Interviewer: The target is a glyoxalase/bleomycin resistance protein/dioxygenase from Alphaproteobacteria.

Target sequence: MAAKSSAKSSAKMPARIRHIALCVKDIKATADFYEKAFGLKRTEIKEGSTAWNCYMSDGEINLALLQYKSEVGSGVPAGWTGIHHFGFQCDDMPKQQKQIEKAGGKFFFDLGEPEDEGFERKFKDPNGIVFDINWKGWQLTKDKVKNAKGGLRPAKLAAARKKVAKKTSKPKAVRKKK

Starting minibinder: GLDEEQIELAMAYLVMGDAKEKRSAIRFLRRFLAETDGDEDDIEEIQQMLERVENGEELSEEDQERLKELMMKVFM

Folding the sequences together gives this model.
Amino acid sequence: MAAKSSAKSSAKMPARIRHIALCVKDIKATADFYEKAFGLKRTEIKEGSTAWNCYMSDGEINLALLQYKSEVGSGVPAGWTGIHHFGFQCDDMPKQQKQIEKAGGKFFFDLGEPEDEGFERKFKDPNGIVFDINWKGWQLTKDKVKNAKGGLRPAKLAAARKKVAKKTSKPKAVRKKK
Amino acid sequence: GLDEEQIELAMAYLVMGDAKEKRSAIRFLRRFLAETDGDEDDIEEIQQMLERVENGEELSEEDQERLKELMMKVFM
């Protein structure tokens, strides 16, 4: 007996692959290609701090196009193209992080602040492959949370605060040897 | 500790990032500074440079190289 009333209160949805980022040489030509070849929706091309970006999608997966301005901030050599990283949308960021780390994943980097709409937490799998997680989803996908105003759910923010507190628990006097 | 790739990424945001990206990099680095057993004077110098960036200063190329060198020494 599958009751619809229990779907959100009793079940944890598995994390869902929702994001693939491509490092490309010519972002306009690439966006044109995927639009012509597959009919993907697309955003405008925008200039970020380290890369031009454009998001495309079939409604299920966000296909991000990144044209880095230089090697700076890219993690790859100049001129490199390929699948740069990918991402999962999950329902409970702190719980997902614990599962990742228990399975052998390693925290890599946070992009944005936990309160930010675009907050992403990045990890490496046991092979060193970068992936990220978020709960709000990515642009142009039908699972993206609409009108979200916070970055992290309260449990995720509490976990981030605990991690910061752990890092500041060492006595500063041990590090001041004057 | 941090590896070289993490340090390079943090440096990219400290140098080229907008205000939010710079704050993200600073928060990231401060988490690891609290745990490191590195030289006390080196740690203090890193903290001073992070504060300068947080206050809106753009570090000179010389300061950028110095900061990266210190982070490699302290975190790796």

Designer: Every structure and every effect on binding here is a computed prediction, not a measurement.

Interviewer: With the starting design as the reference, the first trial is R23->Q in the binder's second helix. What does that arginine touch?

Designer: It only grazes the target's E113, and the edit ranks about the same. Glutamine grazes E113 too, while the binder sits a little differently and its E40 leaves target R175. The positive charge here seems to contribute little.

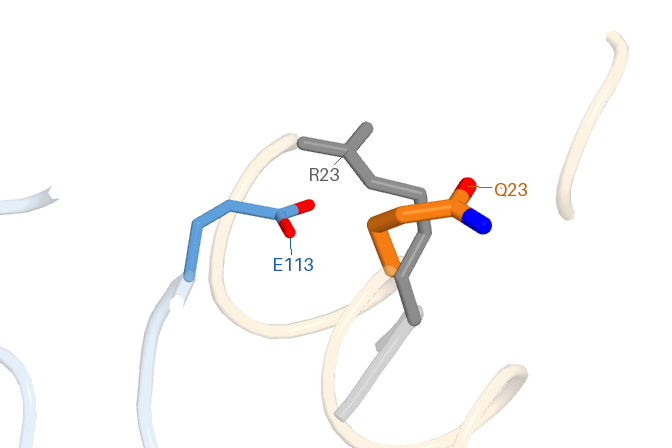
R23->Q beside target E113, with the old side chain in gray, the new one in orange and target residues in blue. Dashes in these pictures mark polar contacts in a single prediction; a bond that most other predictions lack is treated as absent in the text.

Interviewer: What about E5->K, in the first helix?

Designer: E5 rests against target F108 and forms a salt bridge with target K124. The modelled interaction gets weaker. Lysine keeps neither contact and just brushes target G75, the binder moves, and the E40 contact goes again. Replacing K124's acidic partner with another positive charge is the likely cost.

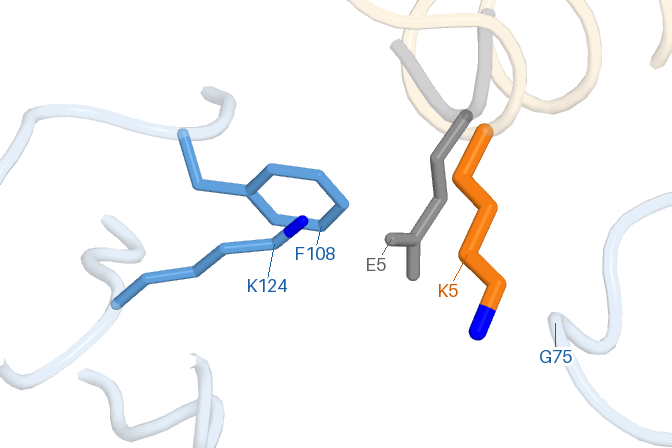
E5->K with target G75, F108 and K124.

Interviewer: And M16->R, at the end of that helix?

Designer: M16 lies against target T50 and V72, and its backbone hydrogen-bonds to target S49. This variant scores below the reference. Arginine keeps V72 and finds a hydrogen bond to target S70, but the backbone bonds from both residue 16 and binder D18 to S49 disappear, as does the E40 contact. A long, charged side chain may hold this part of the binder away from the S49 loop.

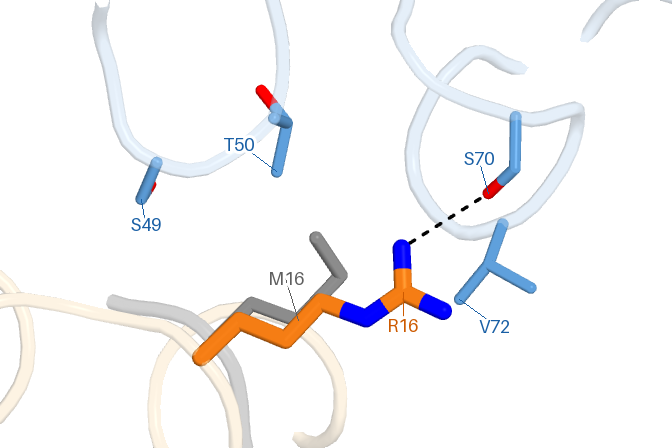
M16->R among target S49, T50, S70 and V72.

Interviewer: How does R23->K + T36->S fare?

Designer: R23 has its faint contact with target E113, and T36, in a binder loop, skims target R175. The ranking hardly moves. Lysine stays at the edge of E113, serine has no lasting contact, and the binder shifts, again releasing E40. Both positions look peripheral.

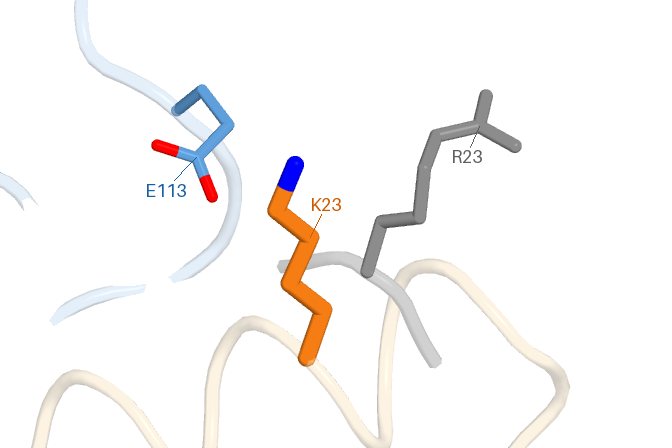
R23->K next to target E113.

Interviewer: What happens with A34->L?

Designer: A34, in the second helix, has no consistent partner on the target, and the variant scores level with the reference. Leucine finds no partner either, so its greasy bulk apparently goes unused. Binder A12 loses target V72 and E40 loses R175, at no evident cost.

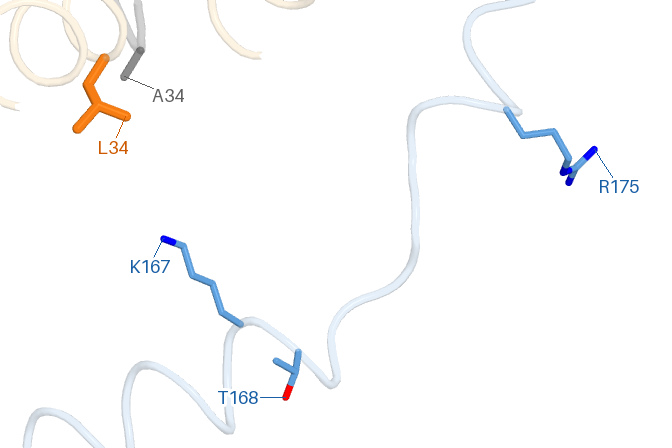
A34->L with target K167, T168 and R175.

Interviewer: Then A34->E + E35->A, which moves a negative charge along by one residue?

Designer: Neither original residue holds on to the target, and predicted binding is essentially unchanged. The replacements stay out of contact as well. The binder repositions and E40 comes off R175 once more, which suggests that contact is dispensable.

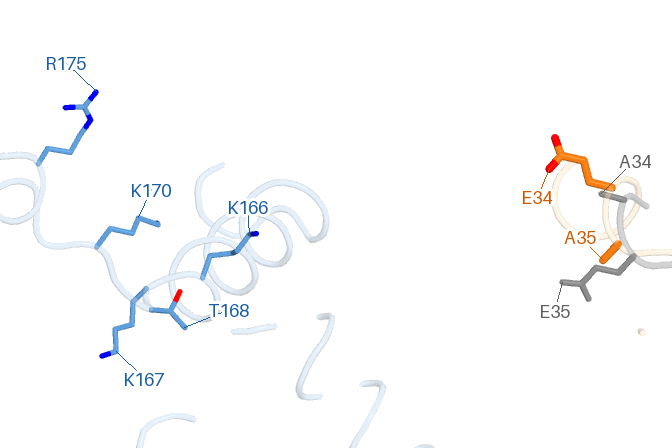
A34->E + E35->A with target K166, K167, T168, K170 and R175.

Interviewer: Next comes M16->V.

Designer: This replaces the methionine that touches target T50 and V72 and bonds through its backbone to S49. The variant is predicted to bind more tightly and becomes the reference. Valine keeps the backbone bond and nestles against S49 itself, giving up T50 and V72. Binder A10 loses target F109, and E40 loses R175. My inference is that a compact, nonpolar side chain fits beside this loop better than a long one.

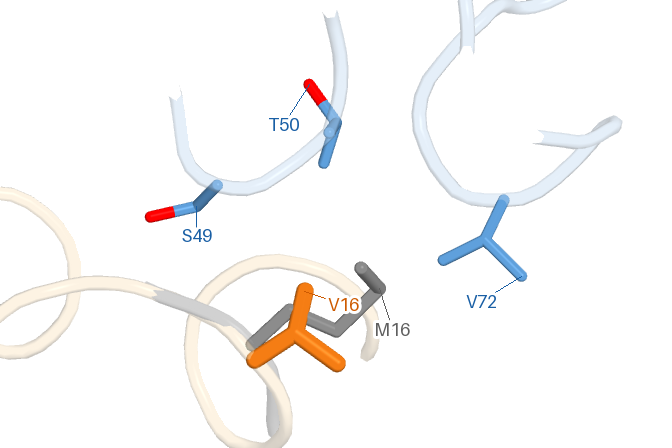
M16->V with target S49, T50 and V72.

Interviewer: On that new reference, what does Q6->Y + F28->N do?

Designer: Q6 leans on target F108 and hydrogen-bonds to its backbone, while F28 lies against target F107 and F109. The pair ranks worse. Tyrosine touches F108 and F109 but lacks the hydrogen bond. Asparagine keeps F109, loses F107 and bonds to the backbone of target D110. Binder S24 also bonds there and leaves target L111. Either the lost Q6 bond or a polar residue on the aromatic patch could be responsible, and this trial cannot separate them.

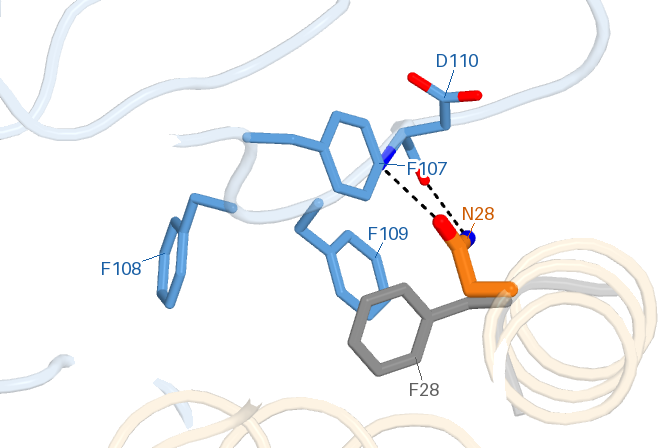
F28->N with target F107, F108, F109 and D110.

Interviewer: Take Y13->D + R27->Y.

Designer: Y13 covers target F109 and L111, and R27 makes a salt bridge with target E113. The result is far inferior by the score. The prediction cannot place this binder with any confidence, so there are no new contacts to trust. Putting a charge against a hydrophobic surface while removing a salt bridge is plausibly too much, though the share of each edit is unknown.

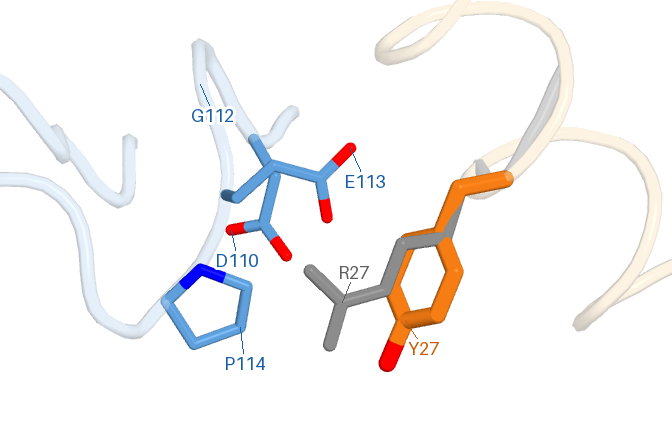
R27->Y, with the variant laid onto the earlier design's pose, near target D110, G112, E113 and P114.

Interviewer: And with V16->T + R27->Y?

Designer: V16 sits against target S49 and bonds to it through the backbone, and R27 pairs with E113. The modelled interaction weakens. Threonine loses that bond and only skims target S49, T50 and V72. Tyrosine lies along target E113 and P114 but cannot form a salt bridge, and binder A10 regains F109. Either edit could explain the drop. Since this variant can still be placed, Y13->D probably contributes to the previous trial's larger loss.

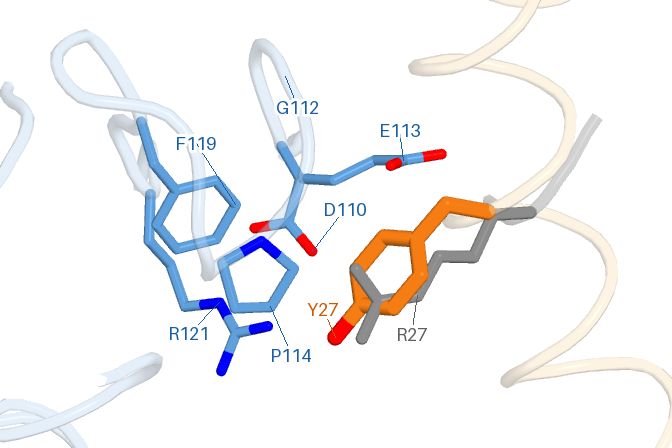
R27->Y with target D110, G112, E113, P114, F119 and R121.

Interviewer: What about M49->F in the binder's third helix?

Designer: That methionine makes no regular contact with the target, and the edit leaves the ranking much as it is. Phenylalanine makes none either, so the position appears to lie outside the interface.

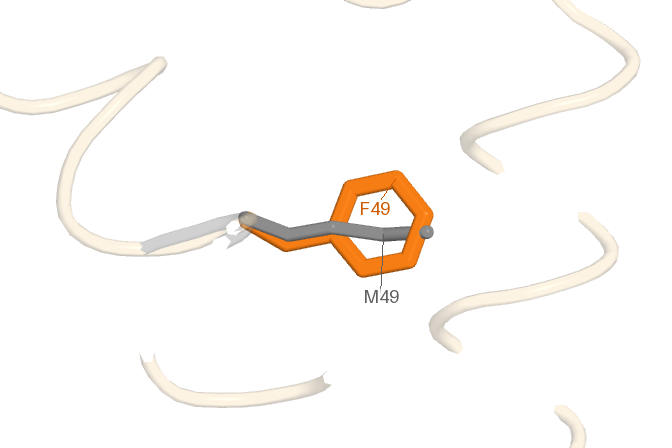
M49->F, with the old binder laid onto the new pose and no target residue close enough to draw.

Interviewer: How about G17->A?

Designer: G17, in the loop between the binder's first two helices, touches target S49 only lightly. The variant scores far below the reference. Alanine has the same light touch, while binder A10 gains F109 and S24 loses L111, which hardly explains so large a fall. Glycine allows backbone angles that strain other residues, and this turn may need them.

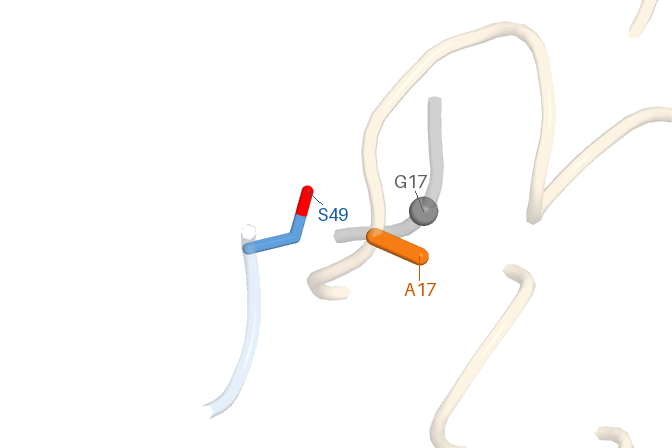
G17->A beside target S49.

Interviewer: Its neighbor is next, D18->L.

Designer: D18 hydrogen-bonds through its backbone to target S49. With leucine, the design is predicted to bind much more weakly. The backbone bond survives, and binder S24 moves from target L111 to G112, so again the contacts say little. Aspartate just before a helix often caps it, which leucine cannot do, and that may matter here.

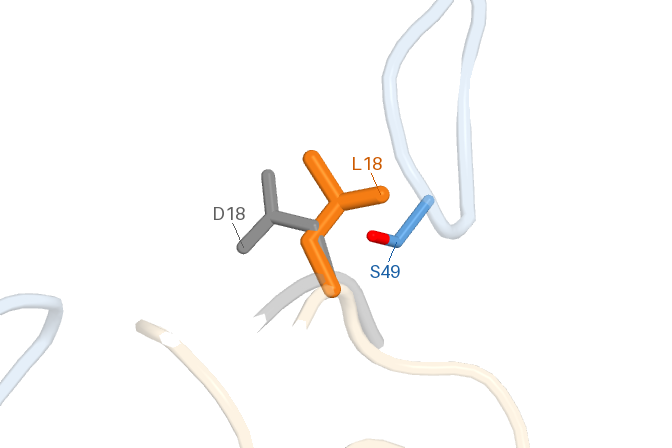
D18->L beside target S49.

Interviewer: What comes of L9->R + E21->D?

Designer: L9 fits against target G73, F108 and F109, and E21 hydrogen-bonds to target S49. Together the edits rank worse. Arginine still reaches both phenylalanines but loses G73, while aspartate keeps the S49 bond. Binder A10 picks up F109 and V16 picks up V72. I suspect the charge in leucine's hydrophobic seat, but neither edit appears alone.

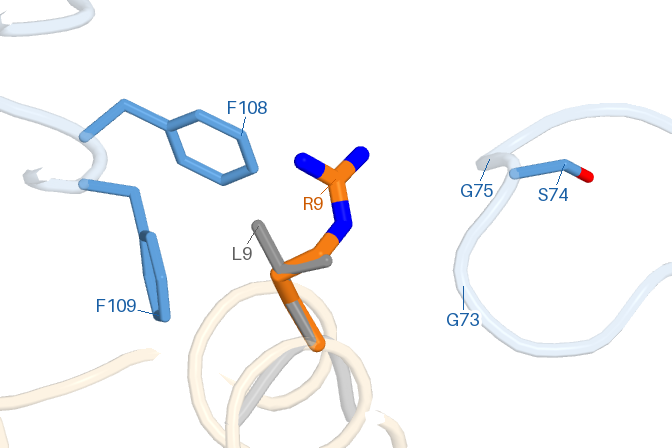
L9->R, with the old binder laid onto the new pose, among target G73, S74, G75, F108 and F109.

Interviewer: And Y13->M by itself?

Designer: It removes the ring lying over target F109 and L111, and the variant is inferior by the score. Methionine scarcely reaches F109. Binder S24 also leaves L111, touching target G112 and bonding to the D110 backbone instead. Hydrophobic character alone seems insufficient, and the broad ring is probably what covers this surface.

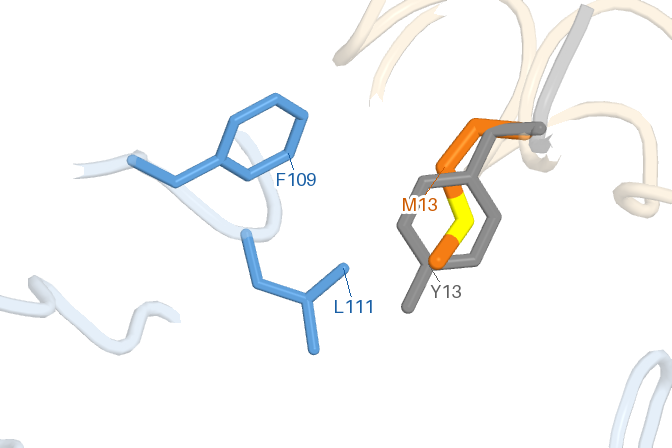
Y13->M with target F109 and L111.

Interviewer: Where does E5->D land?

Designer: E5 has its contact with target F108 and its salt bridge to K124. The modelled interaction gets stronger, so this becomes the reference, with V16 retained. Aspartate keeps both contacts, binder Q6 adds a hydrogen bond to the target's F107 backbone, and binder K20 meets target G112. The shorter acid may let the helix settle closer while keeping the charge pairing that lysine breaks.

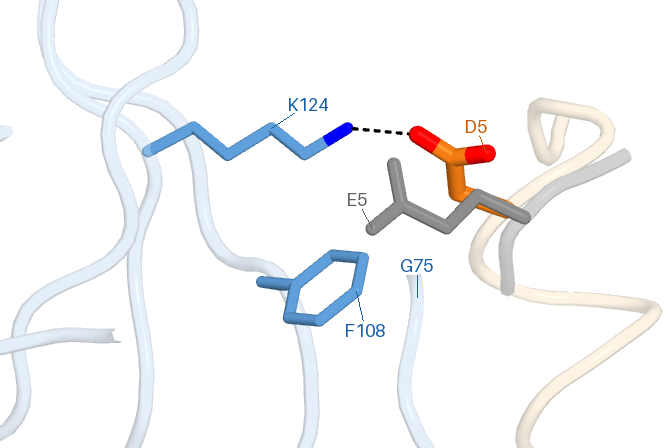
E5->D with target G75, F108 and K124.

Interviewer: From there, what does F28->L + E44->D give?

Designer: F28 lies on target F107 and F109, while E44, in the third helix, has no stable target contact. The pair ranks better and is carried forward. Leucine holds both phenylalanines, and D44 remains out of contact. Binder A10 regains F109, K20 reaches L111, and R31 no longer sits near the like-charged target R121. Q6 loses its extra bond to F107, and binder F32 leaves F107 too. A smaller hydrophobic residue at 28 may seat the helix better, though a contribution from D44 cannot be excluded.

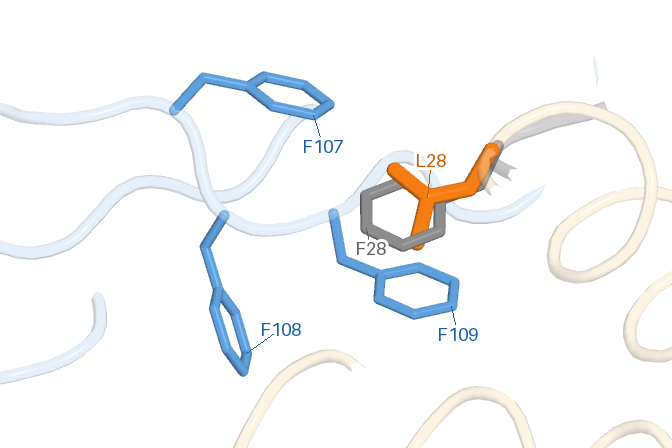
F28->L with target F107, F108 and F109.

Interviewer: Which design is best overall?

Designer: The one carrying E5->D + M16->V + F28->L + E44->D. It ranks far better than the start, and its interface is predicted with confidence.

Final sequence: GLDEDQIELAMAYLVVGDAKEKRSAIRLLRRFLAETDGDEDDIDEIQQMLERVENGEELSEEDQERLKELMMKVFM

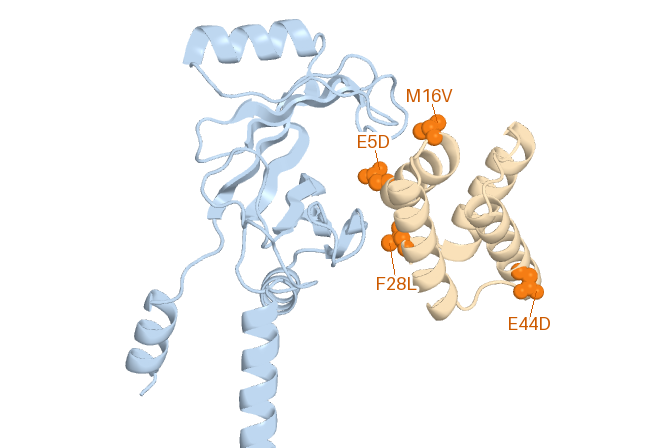
The whole final complex, with the target pale blue, the binder pale orange and the side chains that differ from the start as orange spheres.

Interviewer: So what does this target want from a binder?

Designer: The predictions favor hydrophobic cover over the target's F107, F108, F109 and L111, supplied by binder L9, A10, an aromatic Y13 and L28, with R31 also against F107. Around that patch they favor an acid at 5, preferably aspartate, facing target K124, which binder D3 also pairs with. The best design keeps Q6 bonded to the target's F108 backbone, S24 to the G112 backbone, E21 to S49, and R27 paired with E113, although no edit tests those residues singly.

Near the target's S49 loop, they favor valine at 16 followed by G17 and D18. None of these is among the final design's main contacts, so their value may lie in shaping the turn. Binder positions 23, 34, 35, 36 and 49 tolerate the edits tried without gaining from them.

The predictions argue against a positive charge at 5 or 16, losing the ring at 13, and replacing G17 or D18. Less certainly, since the evidence comes from paired edits, they also discourage charged or polar residues at 9 and 28.